Designing a minibinder against a Bacillus HTH arsR-type domain-containing protein

Target sequence: MTNVFYMELNDLNHELERSAEILRVLAHPVRLQIVHQLVRKQTLNVTELQQILTLPQSTVSQHLHKMRNHKVLSHERKGTEVFYRVDDKQVKQALYVLMG

Starting binder sequence: MSKEQIKKILRAFIKRQKKMIKRLQAIKERIEAFLEELEKNGGSEEEIEEVKKALAKAKKQLKKASEDLAELKEMLAAV

Predicted starting complex, target first:
């Protein structure tokens, strides 16, 4: 019985901490816009995000770095370019359901 | 994105967090009930102590989750 309680507590704690981590990362207007564009367009590089958002490269890169570090985004190098996408299922579901 | 669209997304995440906190409260209540049963029915001291440790863990997790939720609500209010 006690082992069952520990398993449930550990599983739920992981969900709670991950959910809070994601929300802290996404509770920024620029980061939400980046994630919105990536969910809509699937993959984008830094130059494309700069153009869409009309923001400096350093600003976009800083936000991408933070979101990558918290595993909200993943990246892939294709030749000389780095492309980003949203792989996190919670993030995708929130944006799909709420934005239509 | 409009401020209203941003708020809608944040409220959805906060609602999800609240749902998980309710699940955690339910687990805590189950642990409390089990502890009461053990103490009433003469459970071993070792088992009682382990259940008390699980309850303390649940209380600590609930406190942290509640603090995180309060922070997230403040972030929403600042949008």
């Amino acid at each position: 019985m006690t082992n069952v309680f520990y398993m449930e507590l550990n599983d739920l704690n992981h969900e709670l901490e991950r959910s809070a981590e994601i929300l802290r990362v996404l509770a920024h207007p620029v980061r939400l816009q980046i994630v919105h564009q990536l969910v809509r367009k699937q993959t984008l590089n830094v130059t494309e995000l700069q153009q869409i958002l009309t923001l400096p490269q350093s600003t976009v890169s800083q936000h991408l770095h933070k979101m990558r570090n918290h595993k909200v985004l993943s990246h892939e190098r294709k030749g000389t370019e780095v492309f980003y996408r949203v792989d996190d299922k919670q993030v995708k579901q929130a944006l799909y359901v709420l934005m239509g | 994105m409009s401020k209203e669209q941003i708020k809608k997304i944040l409220r959805a995440f906060i609602k999800r967090q609240k749902k998980m906190i309710k699940r955690l409260q339910a687990i805590k209540e189950r642990i409390e009930a089990f502890l009461e049963e053990l103490e009433k029915n003469g459970g071993s001291e070792e088992e009682i102590e382990e259940v008390k440790k699980a309850l303390a863990k649940a209380k600590k997790q609930l406190k942290k989750a509640s603090e995180d939720l309060a922070e997230l609500k403040e972030m929403l209010a600042a949008v």

All structures and effects described here are computed, with each effect drawn from a comparison of predicted interfaces rather than from measurement.

The first mutant, F13R+D68E, is made on the starting design, which serves as the template until something improves on it. Binder F13 lies against target I22, L23, L26 and A94, and binder D68 forms a salt bridge with target R24. By the model's reckoning, this mutant is a far weaker binder than the template, and it is dropped. The model cannot place it on the target with confidence. Putting a charge into a hydrophobic patch is the likelier cause, since E68 keeps its acid group, but the mutations are not tested separately.

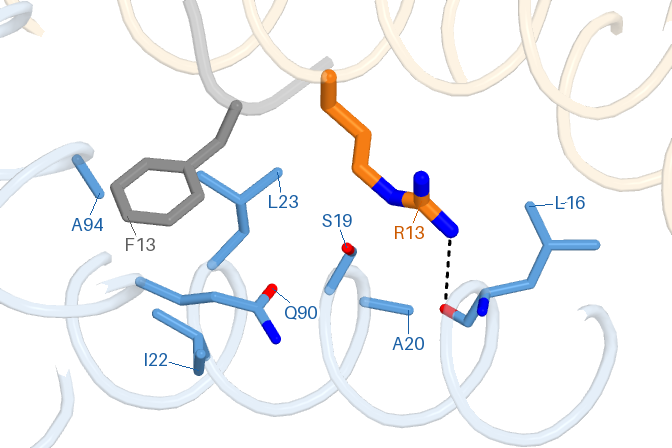
F13R beside target I22, L23 and A94, with the old side chain gray, the new one orange and target residues blue. Throughout, dashed lines are the polar contacts of just the one model drawn; the text counts only contacts that most of the models share.

F34Y+L72M alters both binder helices. F34, in the first, touches target M1 and F5, while L72, in the second, touches target L23. Predicted affinity improves over the template, and both mutations are carried forward. Each new side chain keeps the same partners. Binder M75 also reaches target L23, while binder I6 loses target P29 and L32. These shifts do not clearly explain the gain, and neither mutation can take sole credit.

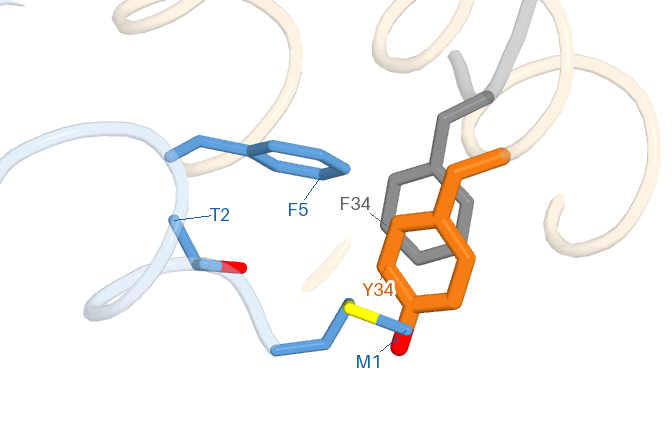
F34Y with target M1, T2 and F5.

R16Q replaces a first-helix arginine that rests against target Q90 and hydrogen-bonds to target Q93. The mutant's affinity is estimated to be close to that of the template, which stays as it is. Q16 makes no lasting contact, while binder M1 picks up target H36 and L98. The arginine's polar contacts may be worth little, perhaps because water competes for the same partners.

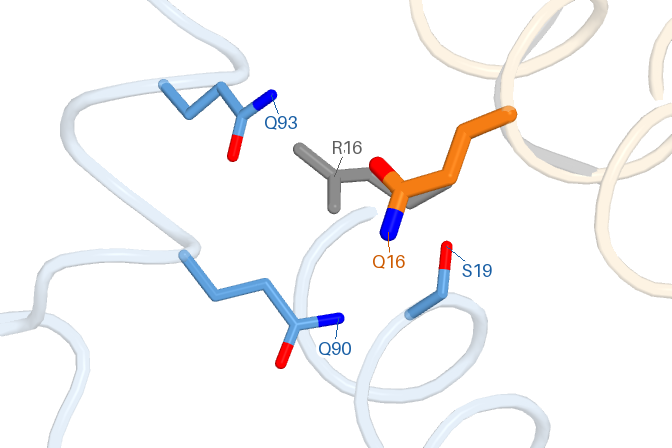
R16Q with target S19, Q90 and Q93.

K8F+Y34L changes opposite ends of the first helix, where binder K8 touches target L98 and Y34 touches target M1 and F5. In the prediction, the mutant seems to bind less strongly than the template, and it is set aside. F8 meets target V97 instead of L98, and L34 keeps the tyrosine's partners. Leucine may cover them less well than a ring does, though the change at position 8 could equally be responsible.

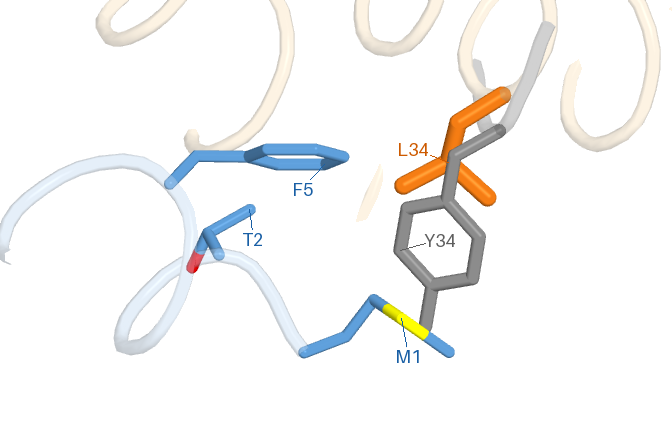
Y34L with target M1, T2 and F5.

E50D shortens an acidic side chain in the second helix that only grazes target T2 and Y6. Predicted binding holds, and the template keeps E50. The aspartate is just as peripheral, so side-chain length probably matters little here.

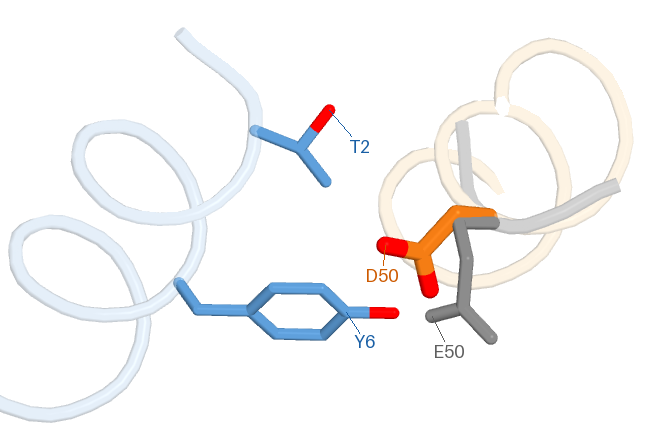
E50D with target T2 and Y6.

Q61I+D68K makes two changes in the second helix. Binder Q61 lies against target L9 and N13 and hydrogen-bonds to the L9 backbone, while D68 only brushes target A20 in this template. Carrying both mutations, the binder is essentially unchanged in modelled binding, and neither is kept. I61 touches the same residues without the hydrogen bond, and K68 settles against target A20. Unless the effects cancel, neither that bond nor the negative charge at 68 appears essential.

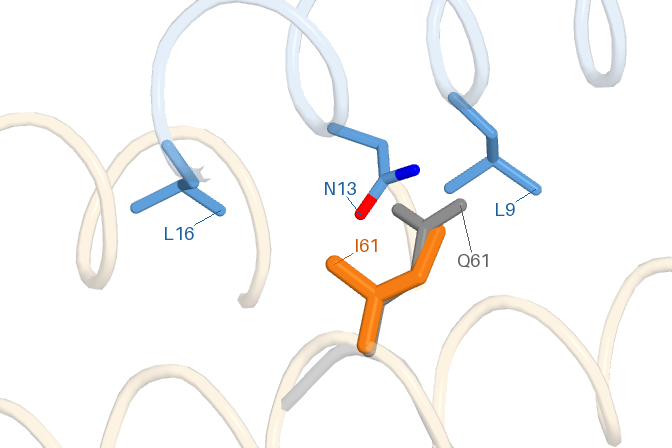
Q61I with target L9, N13 and L16.

A58I enlarges a second-helix alanine that sits against target L9. The model reckons this mutant a much weaker binder than the template, so A58 stays. I58 still touches L9, but binder K57 loses target Y6 and L9, and binder A54 loses its backbone hydrogen bond with Y6. New contacts with target M1 evidently do not compensate. The branched side chain is probably too large for the space and displaces the neighbouring stretch of helix.

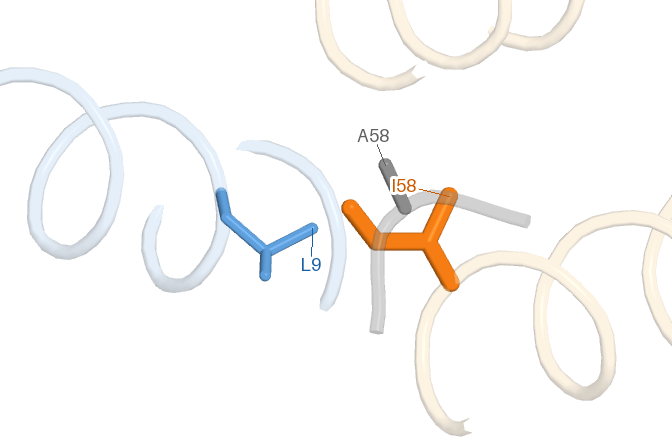
A58I with target L9.

I31V trims a first-helix residue in contact with target F5. Predicted affinity shows no real departure from the template, which retains I31. Valine still reaches F5, suggesting that a slightly smaller hydrophobic side chain is enough.

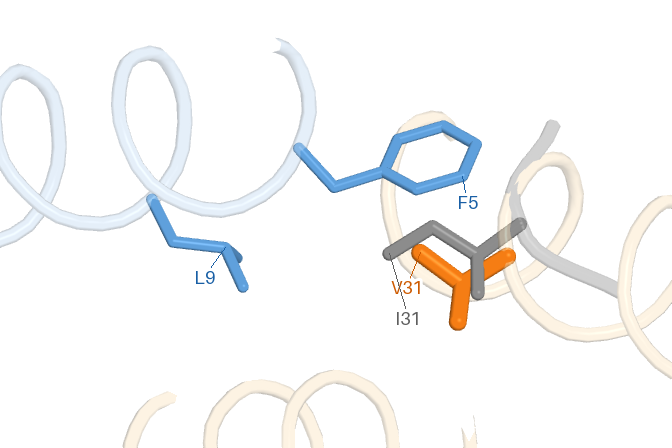
I31V with target F5 and L9.

Y34D puts an acid in place of the binder ring that touches target M1 and F5. Affinity is estimated to be far lower than that of the template, and the mutation is discarded. D34 keeps F5 but no longer reaches M1. A short, charged side chain likely covers this nonpolar surface poorly and is costly to strip of water.

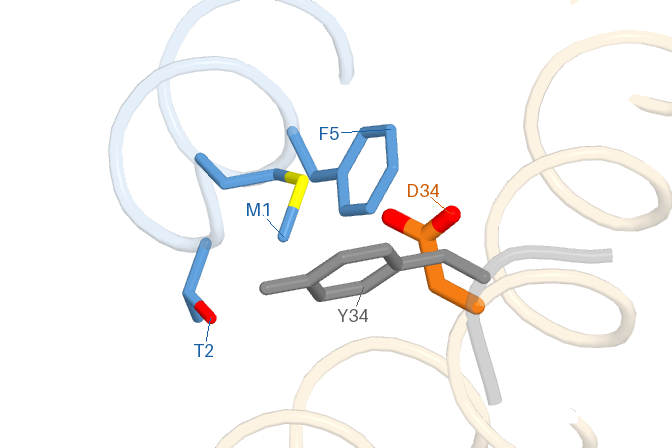
Y34D with target M1, T2 and F5.

A12V enlarges a first-helix alanine that makes only glancing contact with target V97. This mutant seems, in the model, to bind more strongly than the template, and V12 joins Y34 and M72 in the new template. The valine fits against both target A94 and V97. Its extra methyl groups probably fill a small hydrophobic gap that alanine leaves open.

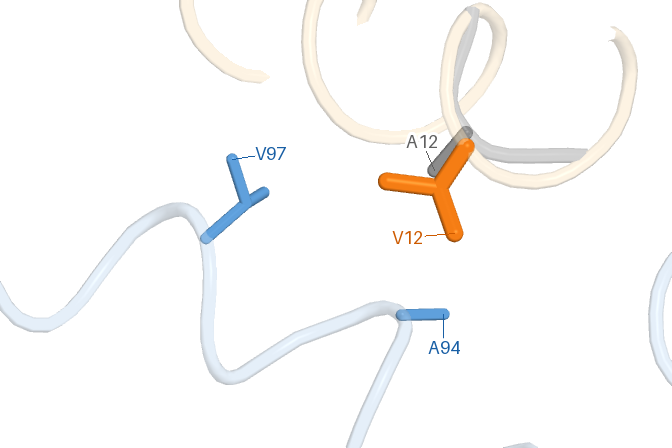
A12V with target A94 and V97.

R16Q is now tried on the V12 template, where binder R16 touches target Q90 and hydrogen-bonds to its backbone and to target Q93. Predicted binding holds, and R16 is left in place. Q16 only skims target S19, Q90 and Q93, which again suggests that the arginine's hydrogen bonds add little.

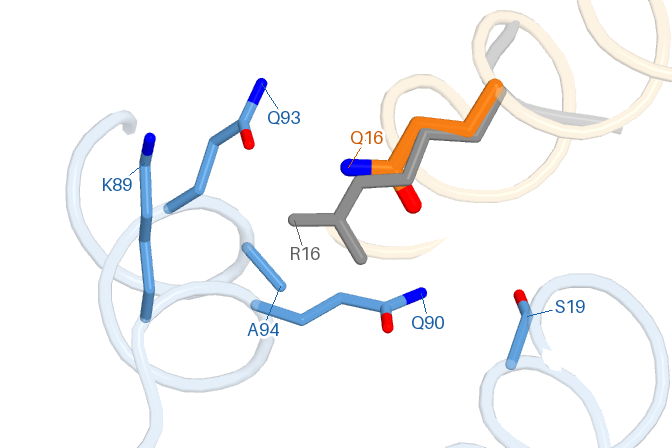
R16Q with target S19, Q90 and Q93.

R16Q+Q61G pairs that mutation with removal of the binder side chain that lies against target L9 and N13. With both, the binder is predicted to be impaired relative to the template, and the pair is dropped. Q16 has no stable partner, G61 scarcely reaches N13, and binder V51 and K57 lose target T2 and Y6, respectively. Since R16Q alone is neutral on this template, Q61G is the likely cause. Glycine gives up the contact with L9 that isoleucine preserves, and may also loosen the helix.

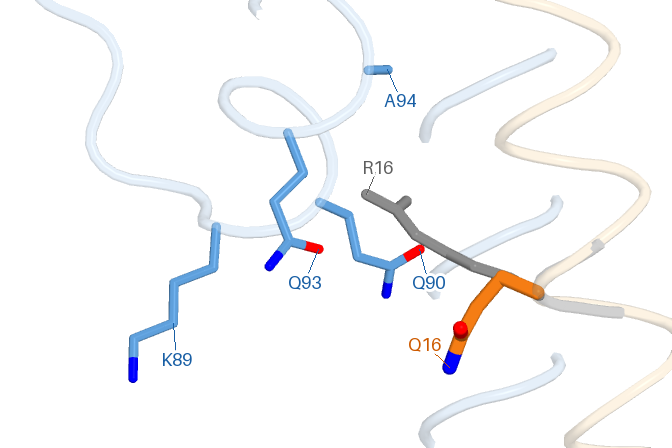
R16Q with target K89, Q90, Q93 and A94.

L24M+I27V changes the middle of the first helix, where binder L24 touches target L12 and I27 touches target E8 and L9. By the model's reckoning, the mutant is about as good a binder as the template, and it is not adopted. M24 extends to target N13 and L16 as well, and V27 keeps the isoleucine's partners. However, binder R23 loses its salt bridge with target E15, and Q61 loses target L9. The gains and losses may offset each other.

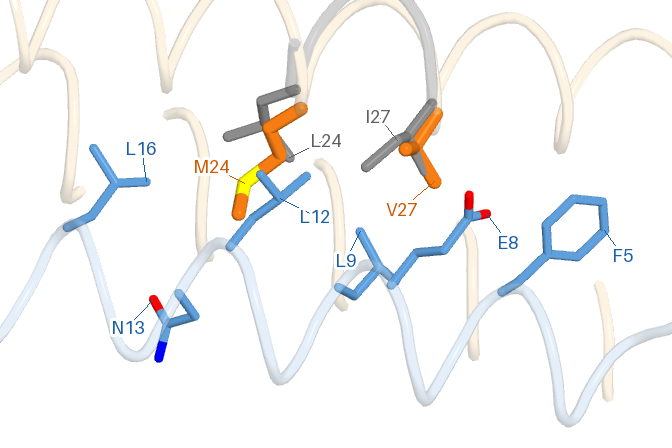
L24M+I27V with target E8, L9, L12, N13 and L16.

F13Y+M75A alters two binder residues that share target L23, with F13 also touching target I22 and A94. Predicted affinity declines steeply from the template, and neither mutation is kept. Y13 retains those partners, adds target S19 and Q90, and hydrogen-bonds to Q90, while binder R16 loses its bond to target Q93. A75 makes no persistent contact. The hydroxyl may suit this largely nonpolar site poorly, or removing the methionine may leave L23 less covered; this mutant cannot distinguish the two.

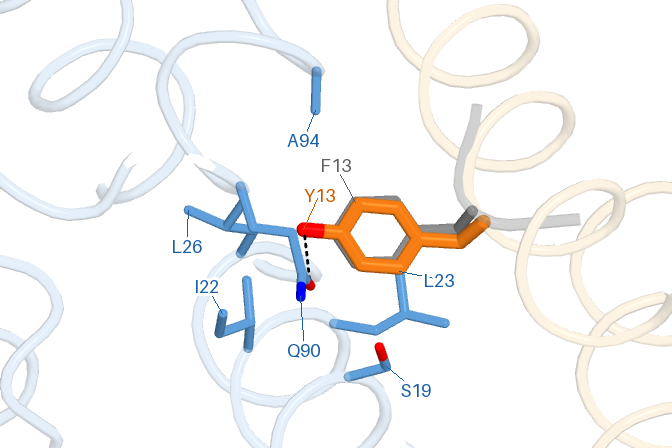
F13Y with target S19, I22, L23, L26, Q90 and A94.

V12M lengthens the binder side chain lodged against target A94 and V97. The mutant's affinity is estimated to be lower than that of the template, so V12 remains. M12 keeps A94 but loses V97, and neighbouring binder F13 loses A94. Taken with the alanine result, this suggests a shallow site that valine fills and methionine overshoots.

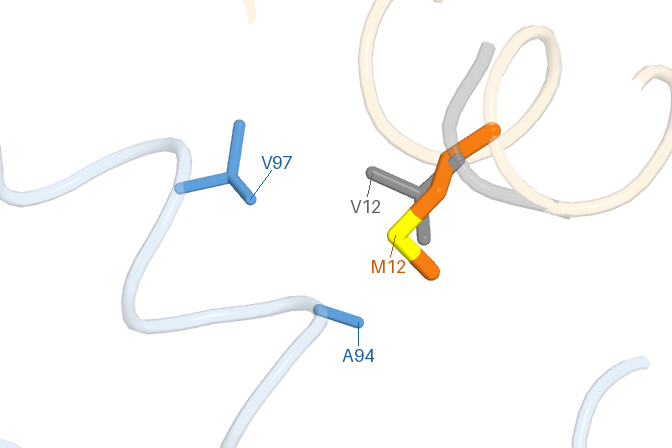
V12M with target A94 and V97.

V51I adds a carbon to a second-helix residue that touches target T2. The modelled mutant seems to bind about as strongly as the template, which keeps V51. I51 reaches target F5 as well, but that may add little because binder R30, I31 and Y34 already lie around this ring.

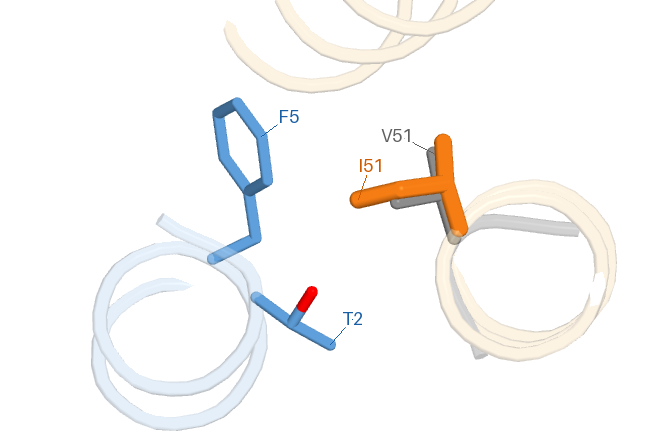
V51I with target T2 and F5.

L10F puts a ring in place of a first-helix leucine that, in this template, only just reaches target L23. Predicted binding improves, and the mutation is kept. F10 lies against target L23 and A27, while binder I6 contacts target L32 and D68 contacts target A20. The larger side chain probably closes a gap beside the patch that F13 occupies.

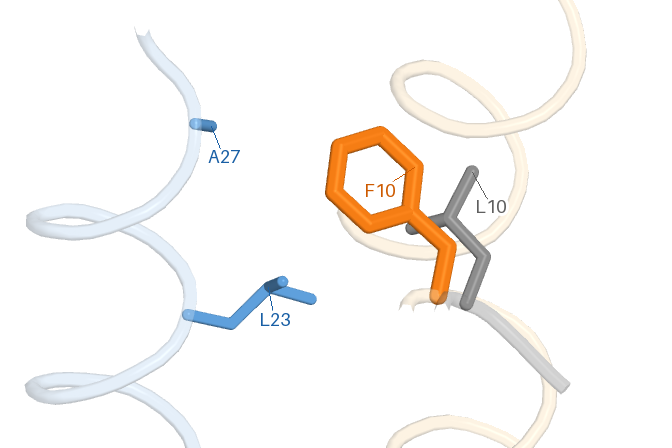
L10F with target L23 and A27.

The best design overall carries L10F+A12V+F34Y+L72M. It is predicted to bind far better than the starting design, and its interface is modelled with confidence.

Final binder sequence: MSKEQIKKIFRVFIKRQKKMIKRLQAIKERIEAYLEELEKNGGSEEEIEEVKKALAKAKKQLKKASEDLAEMKEMLAAV

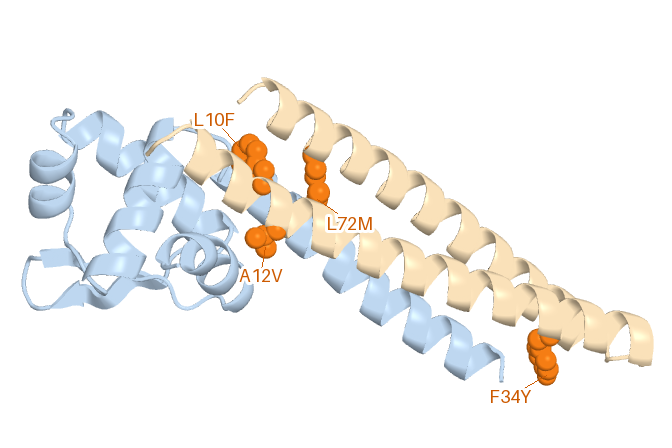
The final complex, with the target pale blue, the binder pale orange and the side chains that differ from the start shown as orange spheres.

For this target, the predictions favor closely fitted hydrophobic side chains along both binder helices. Around target I22, L23, L26 and A27, they favor phenylalanine at binder positions 10 and 13, with methionines at 72 and 75 also covering L23, although the evidence for 13, 72 and 75 comes only from paired mutations. Binder position 12 does best with a compact valine against target A94 and V97. At the other end, an aromatic residue at binder 34 suits target M1 and F5. Beside target L9, binder 58 should stay as small as alanine, while 61 appears to need a side chain, either glutamine or isoleucine.

Modest changes at binder 24, 27, 31, 50 and 51 leave predicted binding about level, as does giving up the hydrogen bonds of R16 or, alongside Q61I, reversing the charge at 68. The predictions argue against charge at binder 34 and probably 13, bulk at 58, a long side chain at 12, glycine at 61, and the combinations F13Y+M75A and K8F+Y34L. Extra contacts alone do not ensure a gain, and the single mutations that raise predicted affinity both enlarge a nonpolar side chain that previously only just reached the target.